The target is a bacterial HepT-like domain-containing protein.

Target sequence: MTEYEEYQTAEKQAMERTLELLSKGLSRESKEELDYAGIATYLHNLYGGVENILKHTLKNCGVRITPSETWHKELLIGAVKHRIVSESLADQLRDYLKFRHFFIHGYGFMLEPELLMPLAEKARLVFGQFFEEIKLYISKPRKE

Starting nanobody, numbered sequentially along the chain: EVQLVESGGGLVQAGGSLRLSCVASGIDVDDSILAWYRQPPGNERDWVATILTSLTSYADSVKGRFTVSRDNAKNTLYLQMNSLEPEDTATYYCWDMFRRIWGQGTLVTVSS

Predicted complex (target, then binder):
Amino acid sequence: MTEYEEYQTAEKQAMERTLELLSKGLSRESKEELDYAGIATYLHNLYGGVENILKHTLKNCGVRITPSETWHKELLIGAVKHRIVSESLADQLRDYLKFRHFFIHGYGFMLEPELLMPLAEKARLVFGQFFEEIKLYISKPRKE
Amino acid sequence: EVQLVESGGGLVQAGGSLRLSCVASGIDVDDSILAWYRQPPGNERDWVATILTSLTSYADSVKGRFTVSRDNAKNTLYLQMNSLEPEDTATYYCWDMFRRIWGQGTLVTVSS
């Protein structure tokens, strides 16, 4: 197993653990502000994992990612351009990027369940599809 | 300067339809999280719908009757309201979640 494959496996395992914790948070019958804060934190961490995997995947292909104020958006654009993820999945991931931006730049009391809960409920499906598309990309032969 | 301007409100019979518009200036609607709220006479503002890039979500009271959409070329958010009921009577507001800015509102009155 290459260093690249080991990194991808380790990141995926951390994200899967995070999805397990998210599922536990979602299953609580009564939710308070701290429960919503925990859910928001897990979504933030999951998107961070997506970015880590995409950065390493692009780097392994010889694609240079240059830091900029727009690098988060450029990362997803690059992933679609290089066929690492589908455009449909990238659109779903953009919802989590928008949430992460809101979460990082907002106050905790701004965590509205009307925004948070739909994202949290779809998370396993969206990030599961991400793992499948990454798996398919990694399995492709690297030819000249 | 950032502004949100709602329009399309009016008087409509129960069972009828209206389409509300929210024209944004000073921001790009595609770069924000936008929502519709409504304030019935004498009551607090209630959430109606939210739109992101891929995701739309709705309050239970309007699911199946209301549709939120966006036209990035016109920098405009829409709310299509079908099968209107007298309980839908309210002032409808556009909301930019990132900037915490409300529009001026547009009044919808549904007669029985």

All structures and outcomes here are computed rather than measured, so any statement about binding is a prediction.

## Candidate 1

Problem: The starting nanobody is the working design. What happens when it takes I33F in CDR1 and S54G in CDR2?

Solution: The pair is predicted to be harmful and is dropped. F33 still meets target K98 and L115 and adds F99. G54 keeps its backbone hydrogen bond to target D95 but has no side chain to rest against D91 and Q92. Binder L52 and L55 also lose touch with target L115 and P118, respectively, so looser CDR2 packing may outweigh the gains.

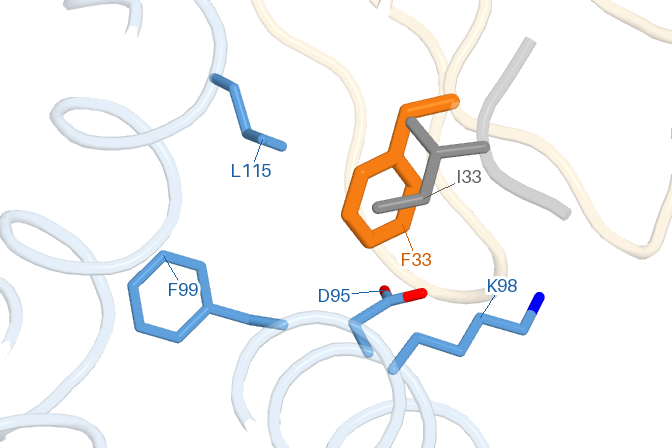
I33F near target D95, K98, F99 and L115, with the old side chain gray, the new one orange and target residues blue. Dashes in these pictures mark polar contacts in a single prediction; the description keeps to bonds found in a majority of the models.

## Candidate 2

Problem: How does the working design fare with D30T in CDR1 and L52F in CDR2?

Solution: These mutations are predicted to be very harmful and are discarded. Binder D30 makes a backbone hydrogen bond to target K98, while L52 nestles against D95, L115 and L119. The variant cannot be placed reliably. A rigid ring may not fit the leucine's space, though D30T could contribute.

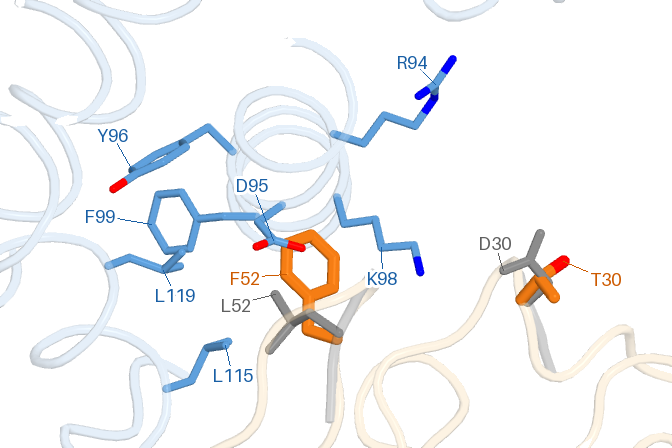
L52F and D30T, laid onto the earlier design's pose, near target D95, K98, L115 and L119.

## Candidate 3

Problem: What if L52F is paired with M97L in CDR3?

Solution: This combination is also predicted to be very harmful, and no dependable binding arrangement emerges. Binder M97 lies against target F102 and L115, where branched leucine might fit less easily than flexible methionine. Suspicion falls on L52F, shared with candidate 2, but it has not been tested alone. The working design stands.

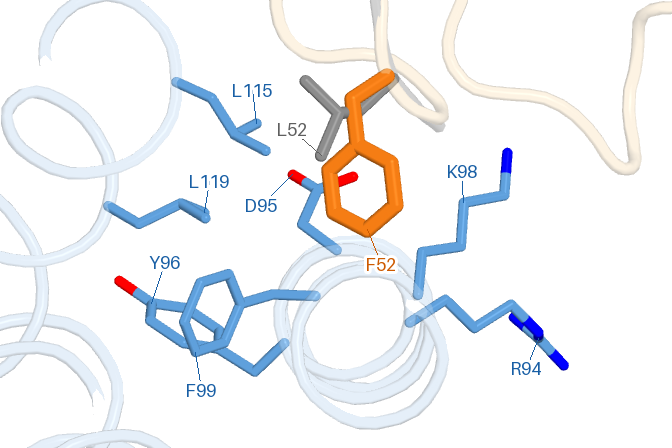
L52F, laid onto the earlier design's pose, beside target D95, L115 and L119.

## Candidate 4

Problem: Do the CDR1 mutations D30G and S32L help or hurt?

Solution: They are predicted to be harmful and are left behind. G30 preserves the backbone hydrogen bond to target K98, and L32 only grazes that lysine, as serine did. The contacts do not explain the decline. One possibility is that losing an acid near target K98 and R94 weakens electrostatic attraction.

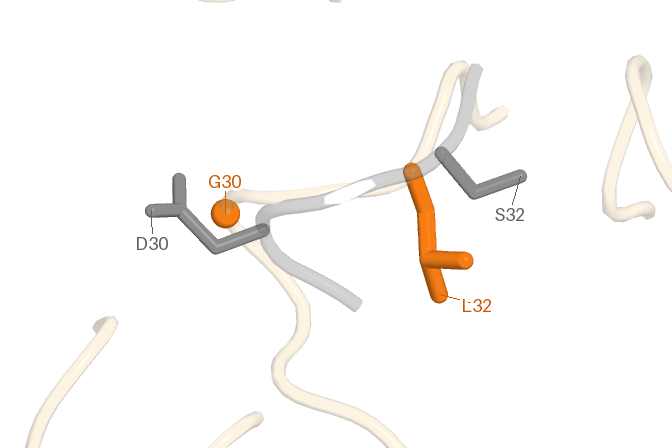
D30G and S32L, with no target residue close enough to be drawn.

## Candidate 5

Problem: What follows from L55I in CDR2 and R100Y in CDR3?

Solution: The change is predicted to be harmful and is not kept. I55 retains target P118 and L119 and reaches K122, but loses the backbone hydrogen bond to D95. Binder T53, S54 and S57 each shed some packing, suggesting that branching close to the backbone shifts the loop. Y100 only brushes target M110, where arginine rested.

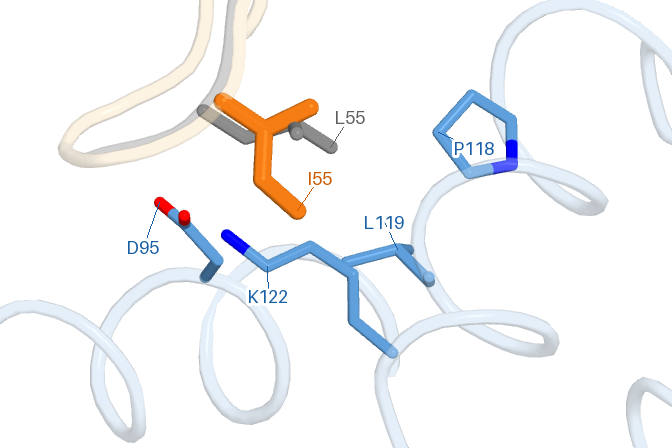
L55I beside target D95, P118, L119 and K122.

## Candidate 6

Problem: How do two aromatic mutations in CDR2, T53F and L55Y, turn out?

Solution: Together they are predicted to be very harmful, so neither is retained. Binder T53 sits against target D91 and R94 and hydrogen-bonds to K98, and both T53 and L55 make backbone bonds to D95. With the variant's placement uncertain, we can only infer that the rings crowd this closely fitted loop.

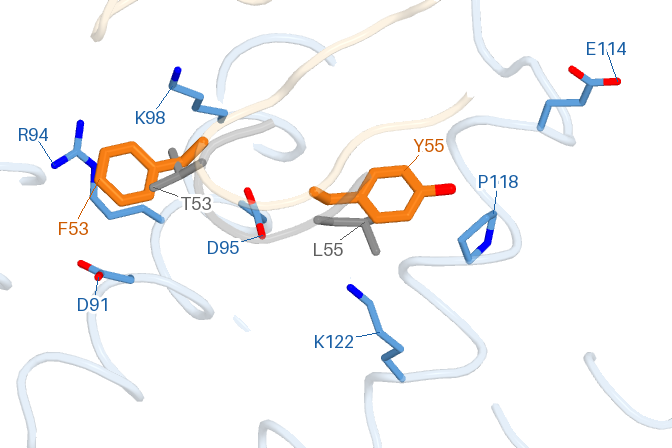
T53F and L55Y among target D91, R94, D95, K98 and P118.

## Candidate 7

Problem: What is the effect of L52I and S54Y, both in CDR2?

Solution: The pair is predicted to be harmless, with no clear gain, so the working design stays. I52 keeps leucine's partners and adds packing and a backbone hydrogen bond with target K98. Y54 holds target D91 and D95 while exchanging Q92 for R94. However, binder T53 loses its contact with D91 and its bond to K98. Gains and losses appear to cancel.

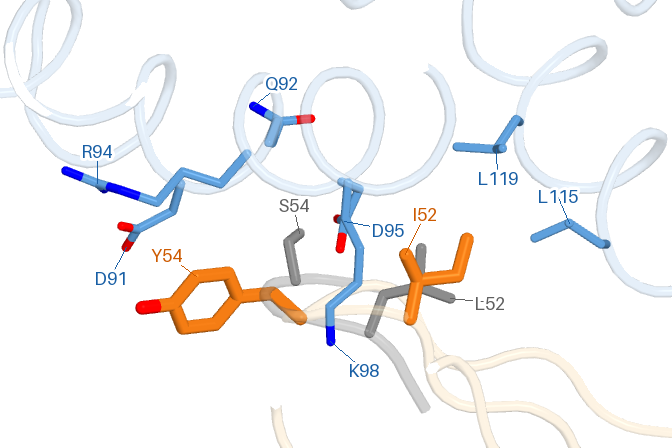
L52I and S54Y near target D91, R94, D95, K98, L115 and L119.

## Candidate 8

Problem: What happens when CDR1 receives D31F and I33D?

Solution: The result is predicted to be very harmful, and the candidate is set aside with no trustworthy fit to the target. D31F removes the acid that forms a salt bridge with target K73. I33D puts a charge where isoleucine lies against target L115 and K98, and burying a charge is usually costly. Either could be responsible.

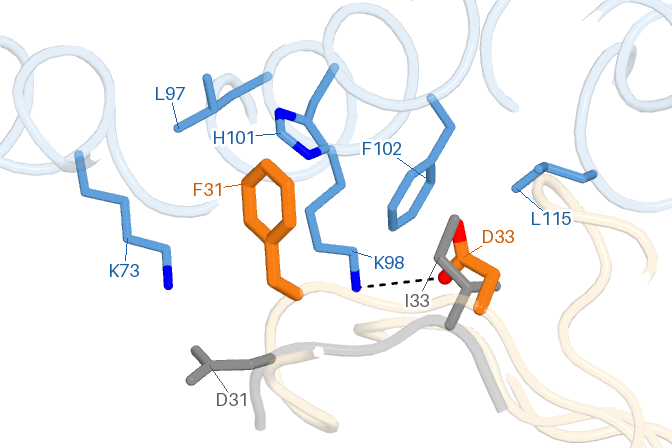
D31F and I33D near target K73, K98, F102 and L115.

## Candidate 9

Problem: How does the CDR2 region respond to L55F and S57D?

Solution: These mutations are predicted to be very harmful and go no further. Binder L55 and S57 both touch target P118, and L55 also meets L119. The new complex is too uncertain to read, but a ring may crowd this nonpolar patch, and aspartate could be repelled by nearby target E114.

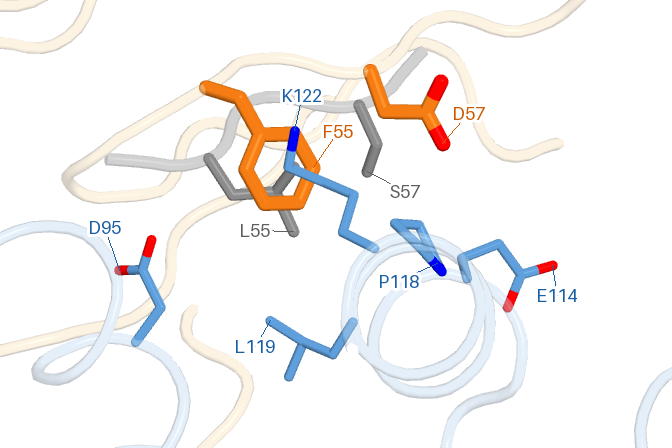
L55F and S57D near target E114, P118 and L119.

## Candidate 10

Problem: What comes of S57T at the end of CDR2 and M97A in CDR3?

Solution: The pair is predicted to be helpful and becomes the working design. T57 stays on target P118, with an extra methyl group that may suit the proline ring. A97 keeps target F102 but gives up L115, while binder S32 gains a backbone hydrogen bond to K98. A smaller residue at 97 may let the loops settle better, though the two mutations' effects cannot be separated.

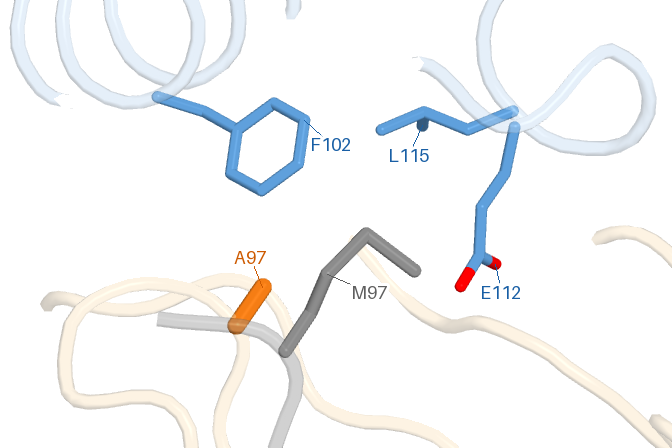
M97A near target F102, E112 and L115.

## Candidate 11

Problem: With T57 and A97 in place, what do S54G in CDR2 and F98Y in CDR3 do?

Solution: They are predicted to be very harmful and are rejected, with no convincing complex to inspect. Glycine removes the serine side chain that lies by target D91, Q92 and D95. Binder F98 fits against target K98, H101 and F102, where an added hydroxyl may lack room or a partner.

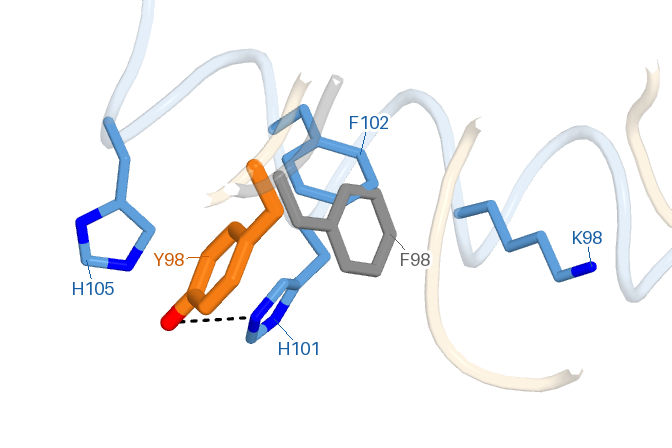
F98Y beside target K98, H101, F102 and H105.

## Candidate 12

Problem: How does the working design take L55V in CDR2 and R100L in CDR3?

Solution: This pairing is predicted to be very harmful and is dropped. Its position on the target is unresolved. Shorter valine may cover target P118, L119 and K122 less well than L55 does. Binder R100 now hydrogen-bonds to the backbone of target H105, which a leucine side chain cannot do.

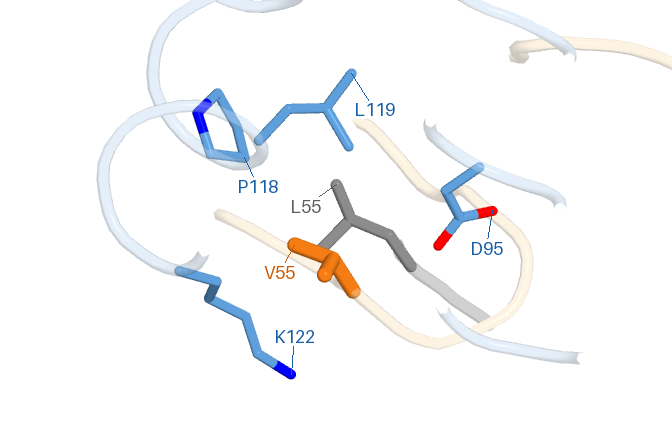
L55V near target D95, P118, L119 and K122.

## Candidate 13

Problem: What about the neighboring CDR2 mutations T53Y and S54H?

Solution: They are predicted to be very harmful, and the working design is unchanged. Y53 packs more widely but loses threonine's hydrogen bond to target K98. H54 keeps only its backbone bond to target D95, leaving D91 and Q92, and binder F98 slips off K98. Since tyrosine at 54 was tolerated in candidate 7, ring size at that position is unlikely to be the whole explanation.

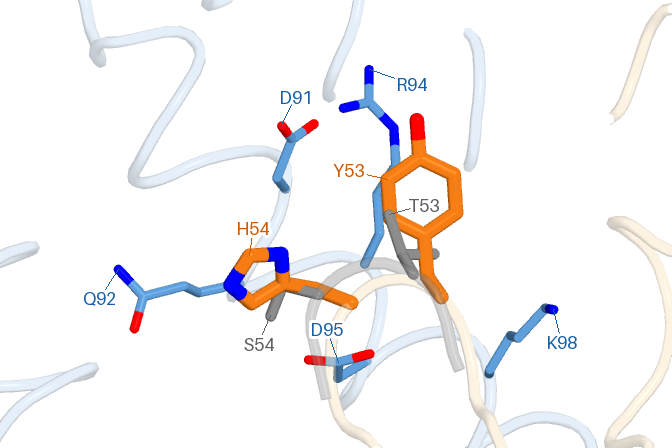
T53Y and S54H among target D91, Q92, R94, D95 and K98.

## Candidate 14

Problem: What results from S32E in CDR1 and W95Y at the base of CDR3?

Solution: The combination is predicted to be harmful and is not adopted. Despite its complementary charge, E32 forms no salt bridge with target K98 and loses serine's backbone bond to it. Y95 gives up tryptophan's faint contacts with target F102 and E112. Binder F98 also shifts from target K98 toward H105, suggesting a weaker hold around the lysine.

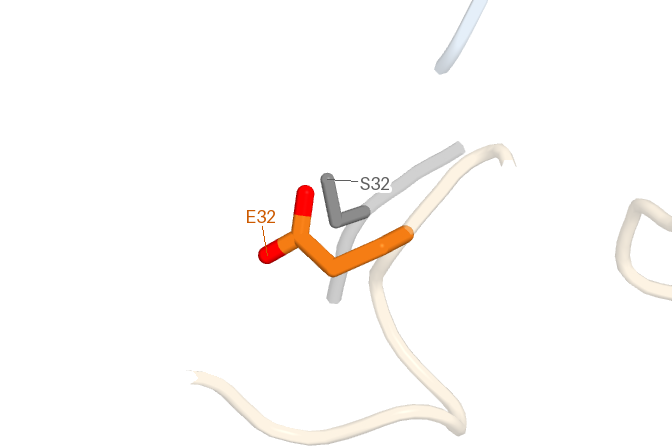
S32E, with no target residue near enough to be drawn.

## Candidate 15

Problem: How do D30N in CDR1 and L55F in CDR2 fare together?

Solution: They are predicted to be very harmful and are discarded. N30 keeps the backbone hydrogen bond to target K98 but lacks aspartate's charge. F55 still reaches target P118, L119 and K122, yet loses its backbone bond to D95, as isoleucine did. Binder S32 loses its bond to K98 and S54 leaves D91, so the ring may be displacing the loops.

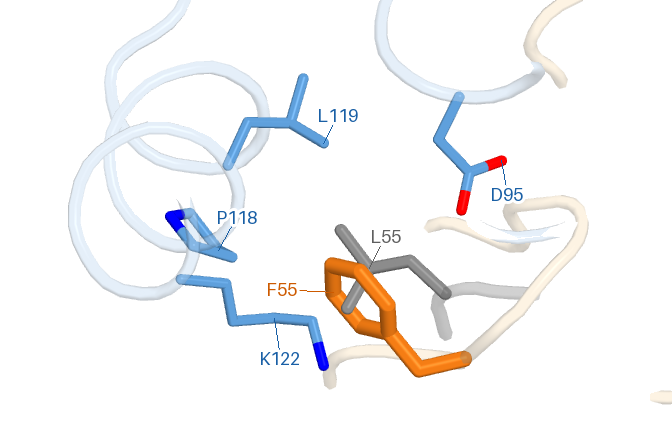
L55F beside target D95, P118, L119 and K122.

## Candidate 16

Problem: What happens with I33T in CDR1 and L55P in CDR2?

Solution: These changes are predicted to be very harmful and are not carried forward. No reliable arrangement is found. Threonine offers less nonpolar surface than I33 to target K98 and L115. Proline has no backbone NH and restricts the loop's shape, which could break the bond between binder position 55 and target D95.

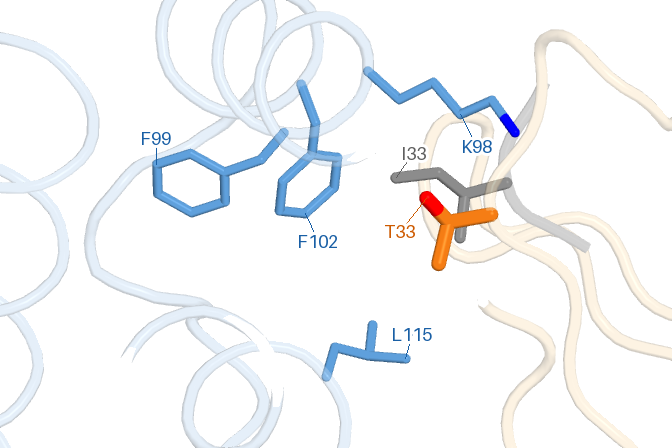
I33T near target K98, F99, F102 and L115.

## Candidate 17

Problem: What is the effect of S54V in CDR2 and A97G in CDR3?

Solution: The pair is predicted to be helpful and joins the working design. V54 gives up serine's side-chain hydrogen bond to target D95 but keeps the backbone bond and the packing with D91 and Q92. G97 only skims target F102, while binder W95 now rests against it and D30 gains a backbone bond to R94. Removing the side chain may make room for a closer fit, although valine could share the credit.

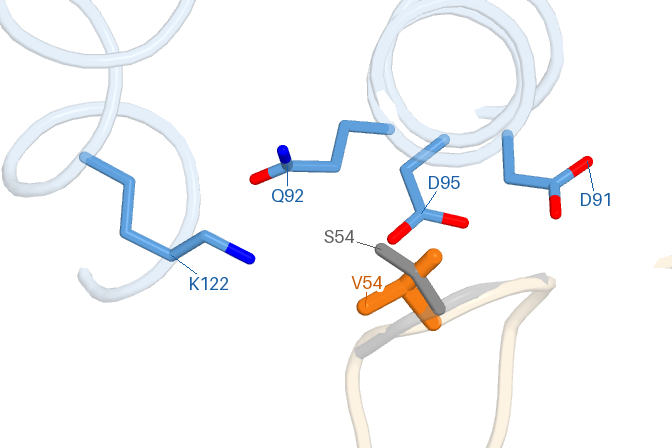
S54V near target D91, Q92, D95 and K122.

## What the target wants

The best design is candidate 17, which differs from the start by S54V, S57T and M97G. It is predicted to bind far better than the starting nanobody, though its modelled interface is only moderately certain.

Final sequence: EVQLVESGGGLVQAGGSLRLSCVASGIDVDDSILAWYRQPPGNERDWVATILTVLTTYADSVKGRFTVSRDNAKNTLYLQMNSLEPEDTATYYCWDGFRRIWGQGTLVTVSS

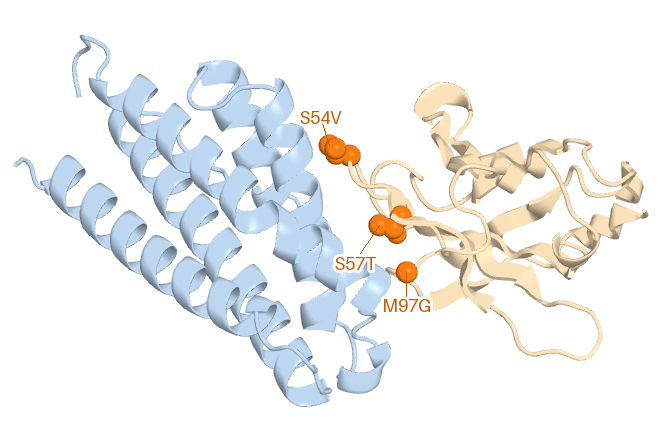
The whole final complex, with the target pale blue, the binder pale orange and side chains that differ from the start as orange spheres.

Because mutations came in pairs, preferences at single positions are inferences. The predictions favor a CDR2 whose backbone hydrogen-bonds to target D95 through binder positions 53, 54 and 55. They favor leucine or isoleucine at 52 against target L115 and L119, threonine at 53 bonding to K98, and valine at 54 by D91 and Q92. Leucine at 55 and threonine at 57 cover target P118.

In CDR1, the predictions favor acids at 30 and 31 for salt bridges with target R94 and K73, with S32 and I33 against K98. In CDR3, they favor a very small residue at 97, W95 on target F102, F98 against K98 and H101, and R100 bonding to the backbone of H105. Framework W47 adds packing on target E114.

The predictions argue against aromatic rings at binder positions 52, 53 and 55, glycine at 54, polar residues at 33, and loss of the CDR1 acids. Every candidate that replaces L55 fares worse. Overall, they favor compact side chains that preserve the hydrogen bonds to target D95 and K98 over added bulk.